# Mutating a minibinder against a DUF1462 family protein

The target is a DUF1462 family protein from Bacillaceae.

Target sequence: MNIDVYGAEVLCPSCVNMPSAKKTHEWLQAALDRKYPGKSIQVSYIDIYTADLKGERREFAEKVLNDEYFYPLVVLNGNVVGEGSPRLKVIYEELGKLGITSEI

Starting binder: GPEVEREVERIAERFPDDQHARRYLKLLREEGEAEEFLEIIRGKGEKRERLAALVRKVYRKAGKEEMLELKRENVLNAFKDFLNQ

Here is the predicted structure of the unmutated complex.
Amino acid sequence: MNIDVYGAEVLCPSCVNMPSAKKTHEWLQAALDRKYPGKSIQVSYIDIYTADLKGERREFAEKVLNDEYFYPLVVLNGNVVGEGSPRLKVIYEELGKLGITSEI
Amino acid sequence: GPEVEREVERIAERFPDDQHARRYLKLLREEGEAEEFLEIIRGKGEKRERLAALVRKVYRKAGKEEMLELKRENVLNAFKDFLNQ
Repeated sequence: MNIDVYGAEVLCPSCVNMPSAKKTHEWLQAALDRKYPGKSIQVSYIDIYTADLKGERREFAEKVLNDEYFYPLVVLNGNVVGEGSPRLKVIYEELGKLGITSEI
Repeated sequence: GPEVEREVERIAERFPDDQHARRYLKLLREEGEAEEFLEIIRGKGEKRERLAALVRKVYRKAGKEEMLELKRENVLNAFKDFLNQ
């Protein structure tokens, strides 16, 4: 199971008091590890400026670059499950739709 | 018109890395509200209130009402220099 977090490390002047996309990636990975122990849920960080992206990753990175979504953009199984300020509740709900449940 | 849309594009070029400004201006153009935006930033009086109302209108038209709740202040802050003139 893989979740992609798209982001950029450039300065965004209006993003005051917002965690970076890399911090969002770290936070989400840690939260999923705690919530779903023993599940192999990997969170990958994708910089939208990476020049050699292919397939789905290229498509979503281009959408962020073209201002169609806010970053951090969270994609699970080809579906956007968060943008800008992703919410754990929504991500847990989407994982549940795929049959991924936790003991907690 | 085309001149109005080009001017909003020029404004967007001033914000190359500001996702709140860029995303809002893209939606603003797509929803046909570019002229009202320019009238607000070029005008006088109540600019912040008028821009806040236009942001709500644009996000409602685009079906992004939840986004408004989360990003309203970020958008207004992005345009603070225009609002203070």

All structures and binding effects here are computed predictions, not measurements.

1. Is K71Q likely to make the binder stickier toward the target? No, likely far less sticky. The binder's Lys71, in helix 5, rests against the target's Phe70 and hydrogen-bonds to its Ser85. Glutamine, shorter and uncharged, keeps the first contact but loses the second. The binder's Arg23 and Lys26 also lose contacts, so the cost may be spread across the interface.

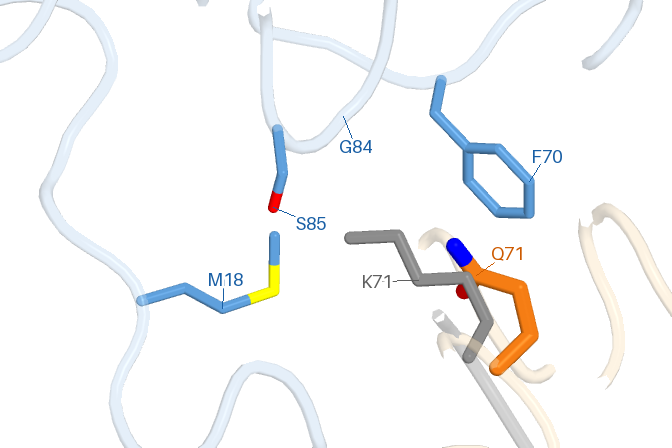
K71Q near the target's Phe70 and Ser85, with the old side chain gray, the new one orange and target residues blue. Here and below, any dashes link polar atoms that lie close in one sampled model; the text follows the consensus of the predictions, so the two can differ.

2. Does M67L reduce predicted binding? No, it increases it. In the binder's helix 5, methionine and leucine both lie against the target's Phe70 and Glu83. No new contact explains the gain, though the less flexible leucine may fit the aromatic ring better. This design becomes the baseline.

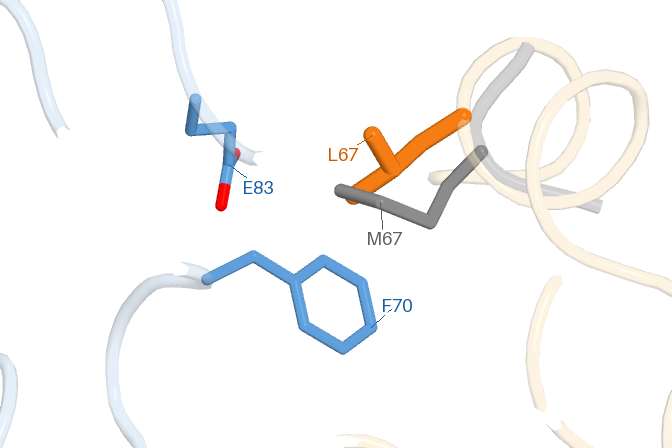
M67L beside the target's Phe70 and Glu83.

3. Can you tell me whether D18E affects binding? It seems to: predicted binding weakens sharply. From a binder loop, Asp18 touches the target's Pro13 and Ser14, hydrogen-bonding to the serine's backbone and side chain. Glutamate yields no reliable model of the complex. The charge is the same, so the extra carbon probably spoils the fit.

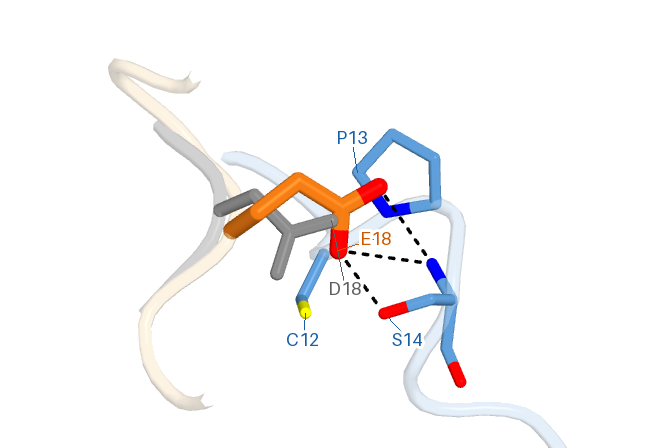
D18E with the target's Cys12, Pro13 and Ser14.

4. Is R23L likely to make the binder stickier? No, likely much less so. Arg23, in the binder's helix 2, hydrogen-bonds to the backbone of the target's Asp67 and Glu68, lies along Glu68, Tyr69 and Phe70, and forms a salt bridge with Glu83. Leucine has no polar tip and retains only the Phe70 contact. New salt bridges elsewhere apparently cannot compensate.

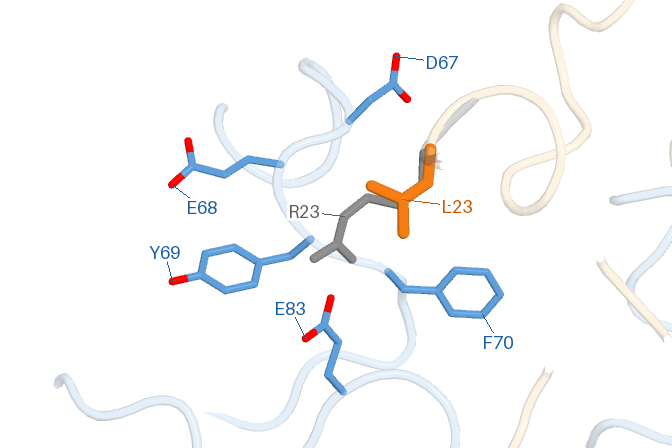
R23L among the target's Asp67, Glu68, Tyr69, Phe70 and Glu83.

5. Is K26A predicted to reduce binding? Yes, greatly. The binder's Lys26, further along helix 2, hydrogen-bonds to the backbone of the target's Asn66 and leans on Asp67. Alanine only grazes Asp67, and the binder's Arg23 loses its salt bridge too. A long, positive side chain seems to suit this acidic stretch.

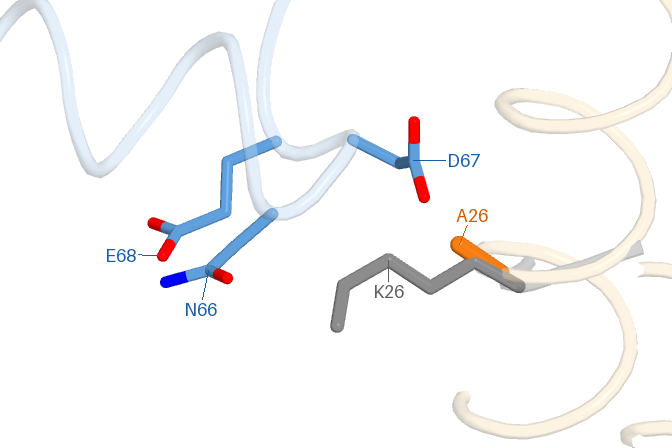
K26A facing the target's Asn66, Asp67 and Glu68.

6. Tell me, does L70E affect binding? It seems to: predicted binding improves. The binder's Leu70, in helix 5, has no consistent contact with the target, and glutamate merely brushes the target's Ser85 and Arg87. Such faint contacts explain little, and the benefit may come from removing a bulky hydrophobic group at a polar edge. L70E joins M67L in the baseline.

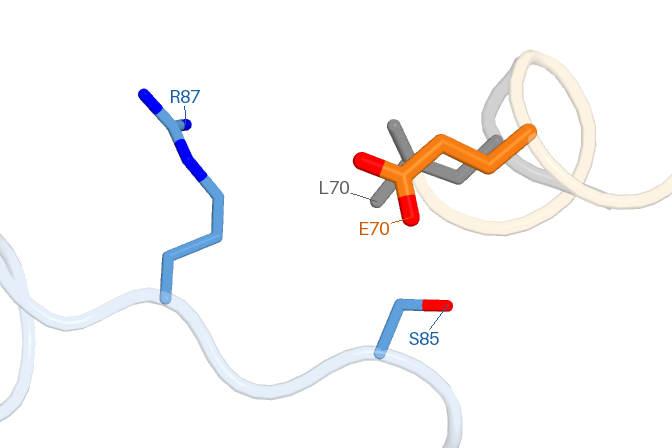
L70E near the target's Ser85 and Arg87.

7. Is H20S likely to make the binder stickier? No, likely far less sticky. His20, in the binder's helix 2, hydrogen-bonds to the target's Ser14 and nestles against Ser14, Cys15 and Phe70. Serine hardly reaches them, and the binder's Asn74 also loses its bond to the Ser14 backbone. The histidine ring probably matters both for filling space and for placing a polar atom.

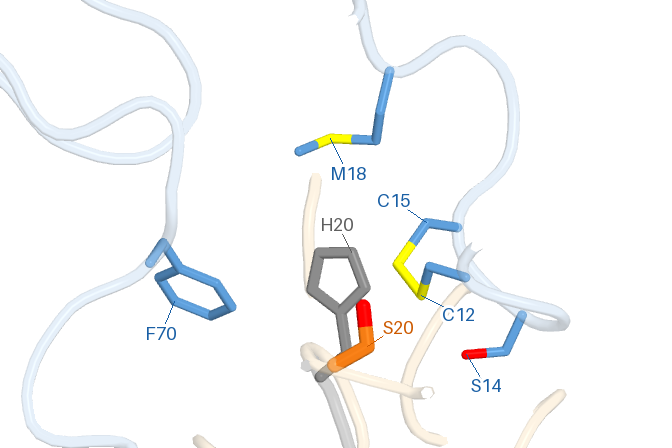
H20S with the target's Ser14, Cys15 and Phe70.

8. Does D18N reduce predicted binding? Yes, steeply. Asparagine is about the size of the binder's Asp18, yet it loses the hold on the target's Pro13 and Ser14 and touches Cys12 instead. The binder's His20 lets go of Ser14 as well. Taken with D18E, this suggests that the site needs both aspartate's length and its charged, hydrogen-bond-accepting tip.

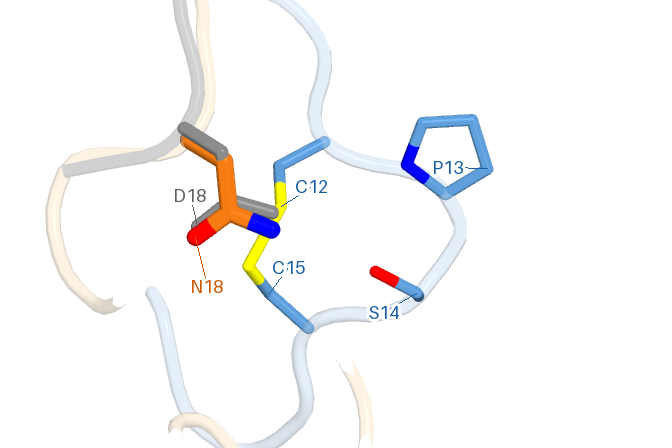
D18N beside the target's Cys12, Pro13 and Ser14.

9. Would you say E70A affects binding? It doesn't appear to, as the prediction hardly moves. Alanine gives up the light touch of the binder's Glu70 on the target's Ser85 and Arg87 at no clear cost. The earlier gain therefore probably owes more to losing leucine than to adding charge. The baseline keeps Glu70.

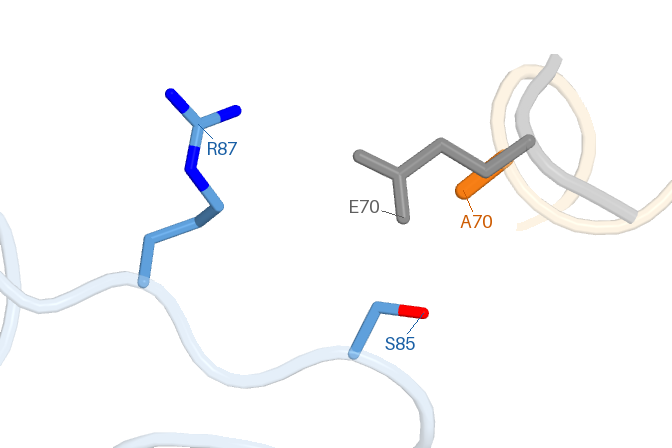
E70A near the target's Ser85 and Arg87.

10. Is D17N likely to make the binder stickier? No, likely unchanged. Aspartate and asparagine at this binder loop position both sit against the target's Val10. That contact has no obvious need for a charge, so the swap that is so costly at position 18 is tolerated next door. Asp17 stays.

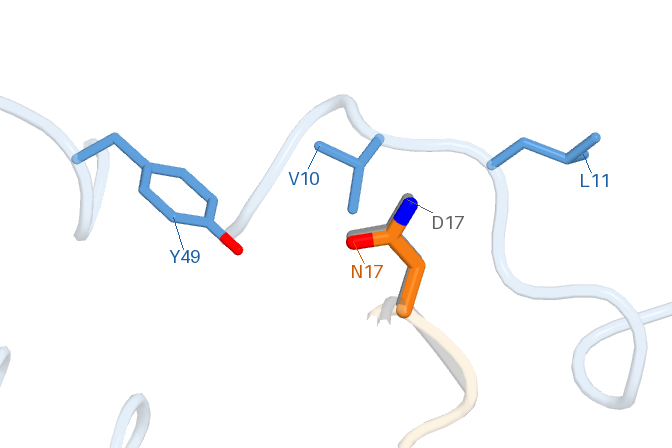
D17N with the target's Val10, Leu11 and Tyr49.

11. Is R22L expected to reduce binding? Yes, severely. The binder's Arg22, in helix 2, lies against the target's Asp67 and forms a salt bridge with it. With leucine, the binder has no dependable predicted placement. Losing the charge pair is a plausible cause, since a hydrocarbon side chain offers little to a carboxylate.

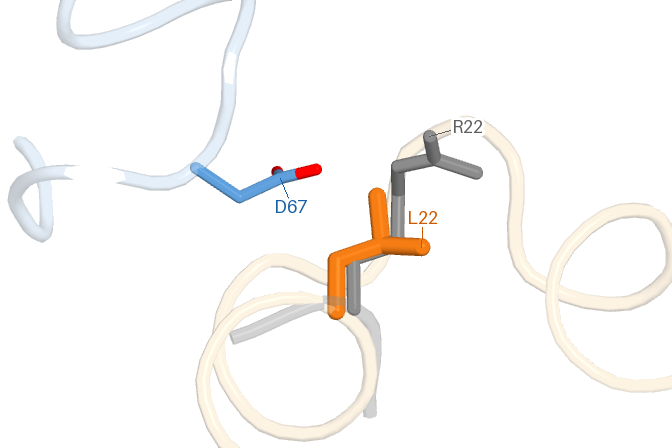
R22L beside the target's Asp67, with the variant laid onto the earlier design's pose.

12. Can you tell me whether Q19V affects binding? It seems to: predicted binding weakens greatly. Gln19, in the binder's helix 2, reaches the target's Cys15, Phe70 and Tyr71 and hydrogen-bonds to the Tyr71 backbone. The valine variant gives no trustworthy bound structure. Short, branched and nonpolar, valine presumably cannot span that distance, and its side chain cannot make the bond.

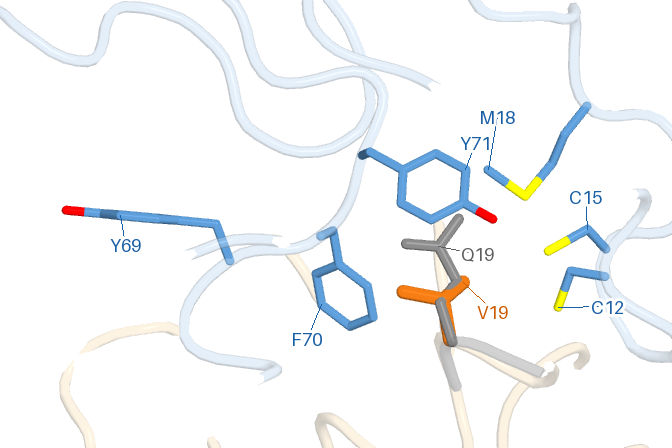
Q19V among the target's Cys15, Phe70 and Tyr71.

13. Is D18W likely to make the binder stickier? No, likely much less sticky. Replacing the binder's Asp18 with tryptophan leaves the bound arrangement uncertain. A large ring offers more surface, but it removes the carboxylate that bonds to the target's Ser14 and probably crowds the site.

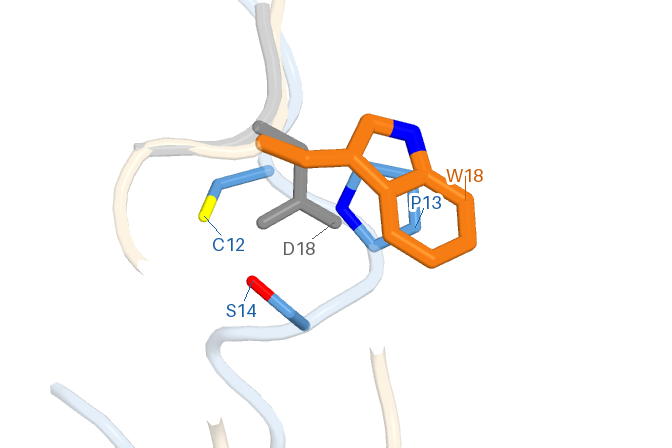
D18W with the target's Cys12, Pro13 and Ser14.

14. Does E70Q reduce predicted binding? No, binding holds. Like the binder's Glu70, glutamine skims the target's Ser85 and Arg87, and it lightly touches Glu83 too. Glutamate, alanine and glutamine all fare alike, so negative charge seems optional here. The baseline is unchanged.

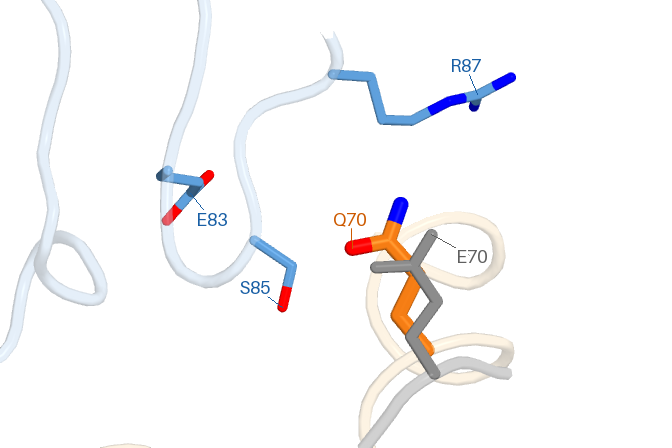
E70Q near the target's Glu83, Ser85 and Arg87.

15. Tell me, does R23D affect binding? It seems to: predicted binding falls steeply. No convincing complex emerges once the binder's Arg23 becomes aspartate. The mutation removes a hydrogen-bond donor and puts negative charge near the target's Asp67, Glu68 and Glu83, where repulsion is likely.

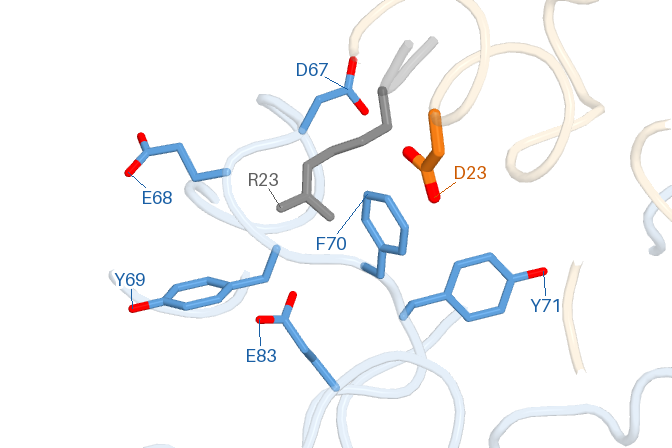
R23D facing the target's Asp67, Glu68 and Glu83.

16. Is R23K likely to make the binder stickier? No, likely far less sticky. Lysine keeps the binder's hydrogen bonds to the backbone of the target's Asp67 and Glu68, and still touches Phe70. It loses the Glu83 salt bridge and the close fit along Glu68 and Tyr69. Positive charge alone seems insufficient, perhaps because arginine's broad guanidinium group can serve more partners at once.

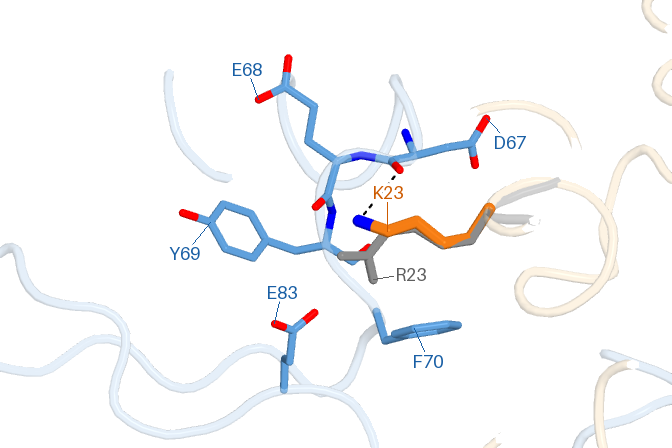
R23K among the target's Asp67, Glu68, Tyr69, Phe70 and Glu83.

17. Is R23Y predicted to reduce binding? Yes, by a wide margin. Tyrosine at the binder's position 23 rests on the target's Tyr69 and Phe70 but makes neither the backbone hydrogen bonds nor the Glu83 salt bridge. Aromatic contact apparently cannot replace arginine's polar network.

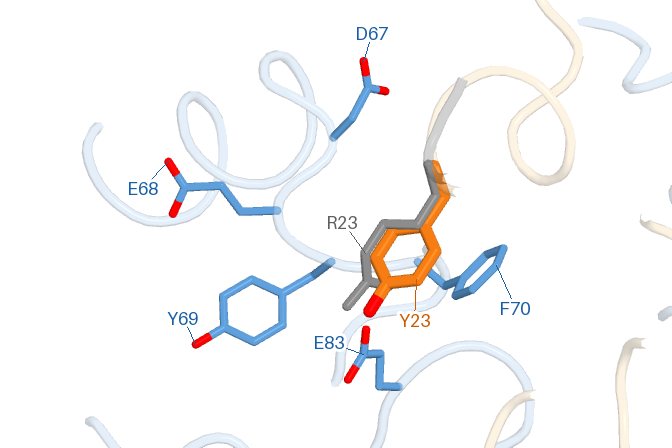
R23Y with the target's Tyr69, Phe70 and Glu83.

18. Would you say R22P affects binding? It seems to: predicted binding weakens drastically, and the binder's position on the target becomes unclear. Like leucine, proline cannot reproduce the salt bridge from the binder's Arg22 to the target's Asp67. It also lacks a backbone NH and may distort helix 2, which carries much of the interface.

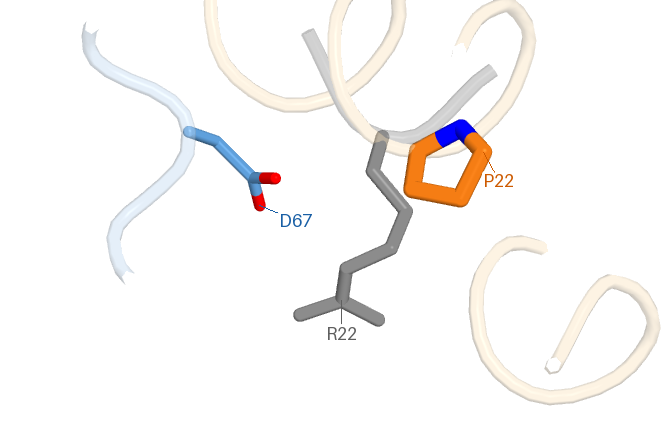
R22P beside the target's Asp67.

19. Is Y59F likely to make the binder stickier? Yes, likely stickier. The binder's Tyr59, in helix 4, only grazes the target's Phe70, whereas phenylalanine settles against it. Dropping the hydroxyl may let the rings fit more closely. The binder's Lys64 also gains a salt bridge to the target's Glu83, and its Glu70 gains hydrogen bonds to Ser85. Meanwhile, the binder's Gln19 loses touch with Phe70 and its Asn74 loses the bond to Ser14. Y59F enters the baseline.

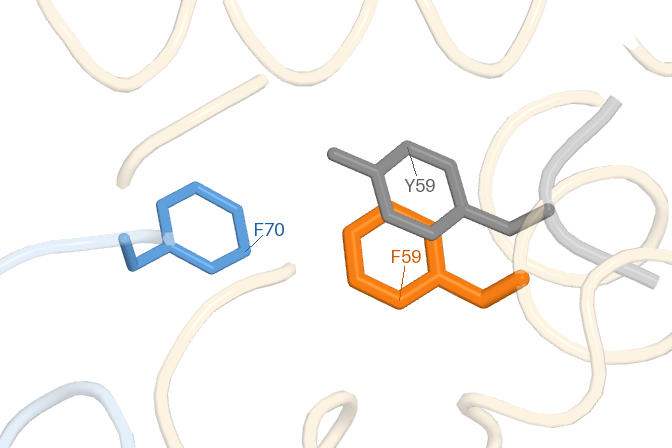
Y59F next to the target's Phe70.

The best design overall carries Y59F, M67L and L70E. It is predicted to bind far better than the starting binder, and its interface is modelled with confidence.

Final binder: GPEVEREVERIAERFPDDQHARRYLKLLREEGEAEEFLEIIRGKGEKRERLAALVRKVFRKAGKEELLEEKRENVLNAFKDFLNQ

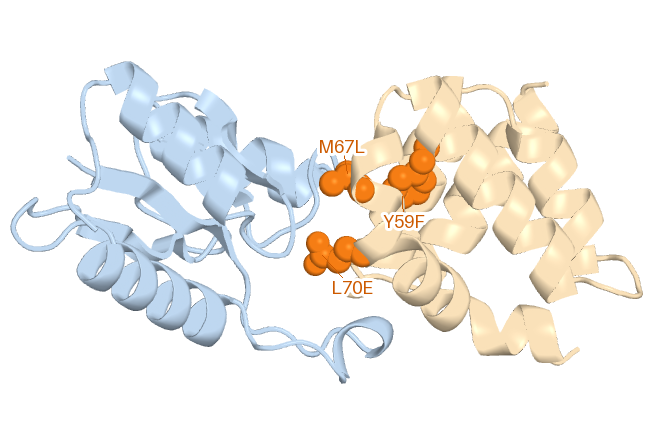
The final complex, with the target pale blue, the binder pale orange and the side chains that differ from the start as orange spheres.

So what does this target want from a binder? Around the target's Ser14, Cys15 and Tyr71, the predictions favor precisely sized polar side chains: the binder's Asp18, Gln19 and His20. Along the target's Asn66 to Glu68 and at its Glu83, they favor long, positive ones: the binder's Arg22, Arg23 and Lys26. Against the target's Phe70, they favor the binder's nonpolar Phe59 and Leu67, along with Lys71 in preference to glutamine.

The binder's position 17 appears to accept aspartate or asparagine, and its position 70 glutamate, glutamine or alanine, with leucine less favorable. The predictions argue against shortening the binder's basic side chains, replacing them with hydrophobic or acidic ones, or putting proline at position 22. They also discourage even conservative swaps at the binder's Asp18 and Arg23, where shape seems to matter as much as charge.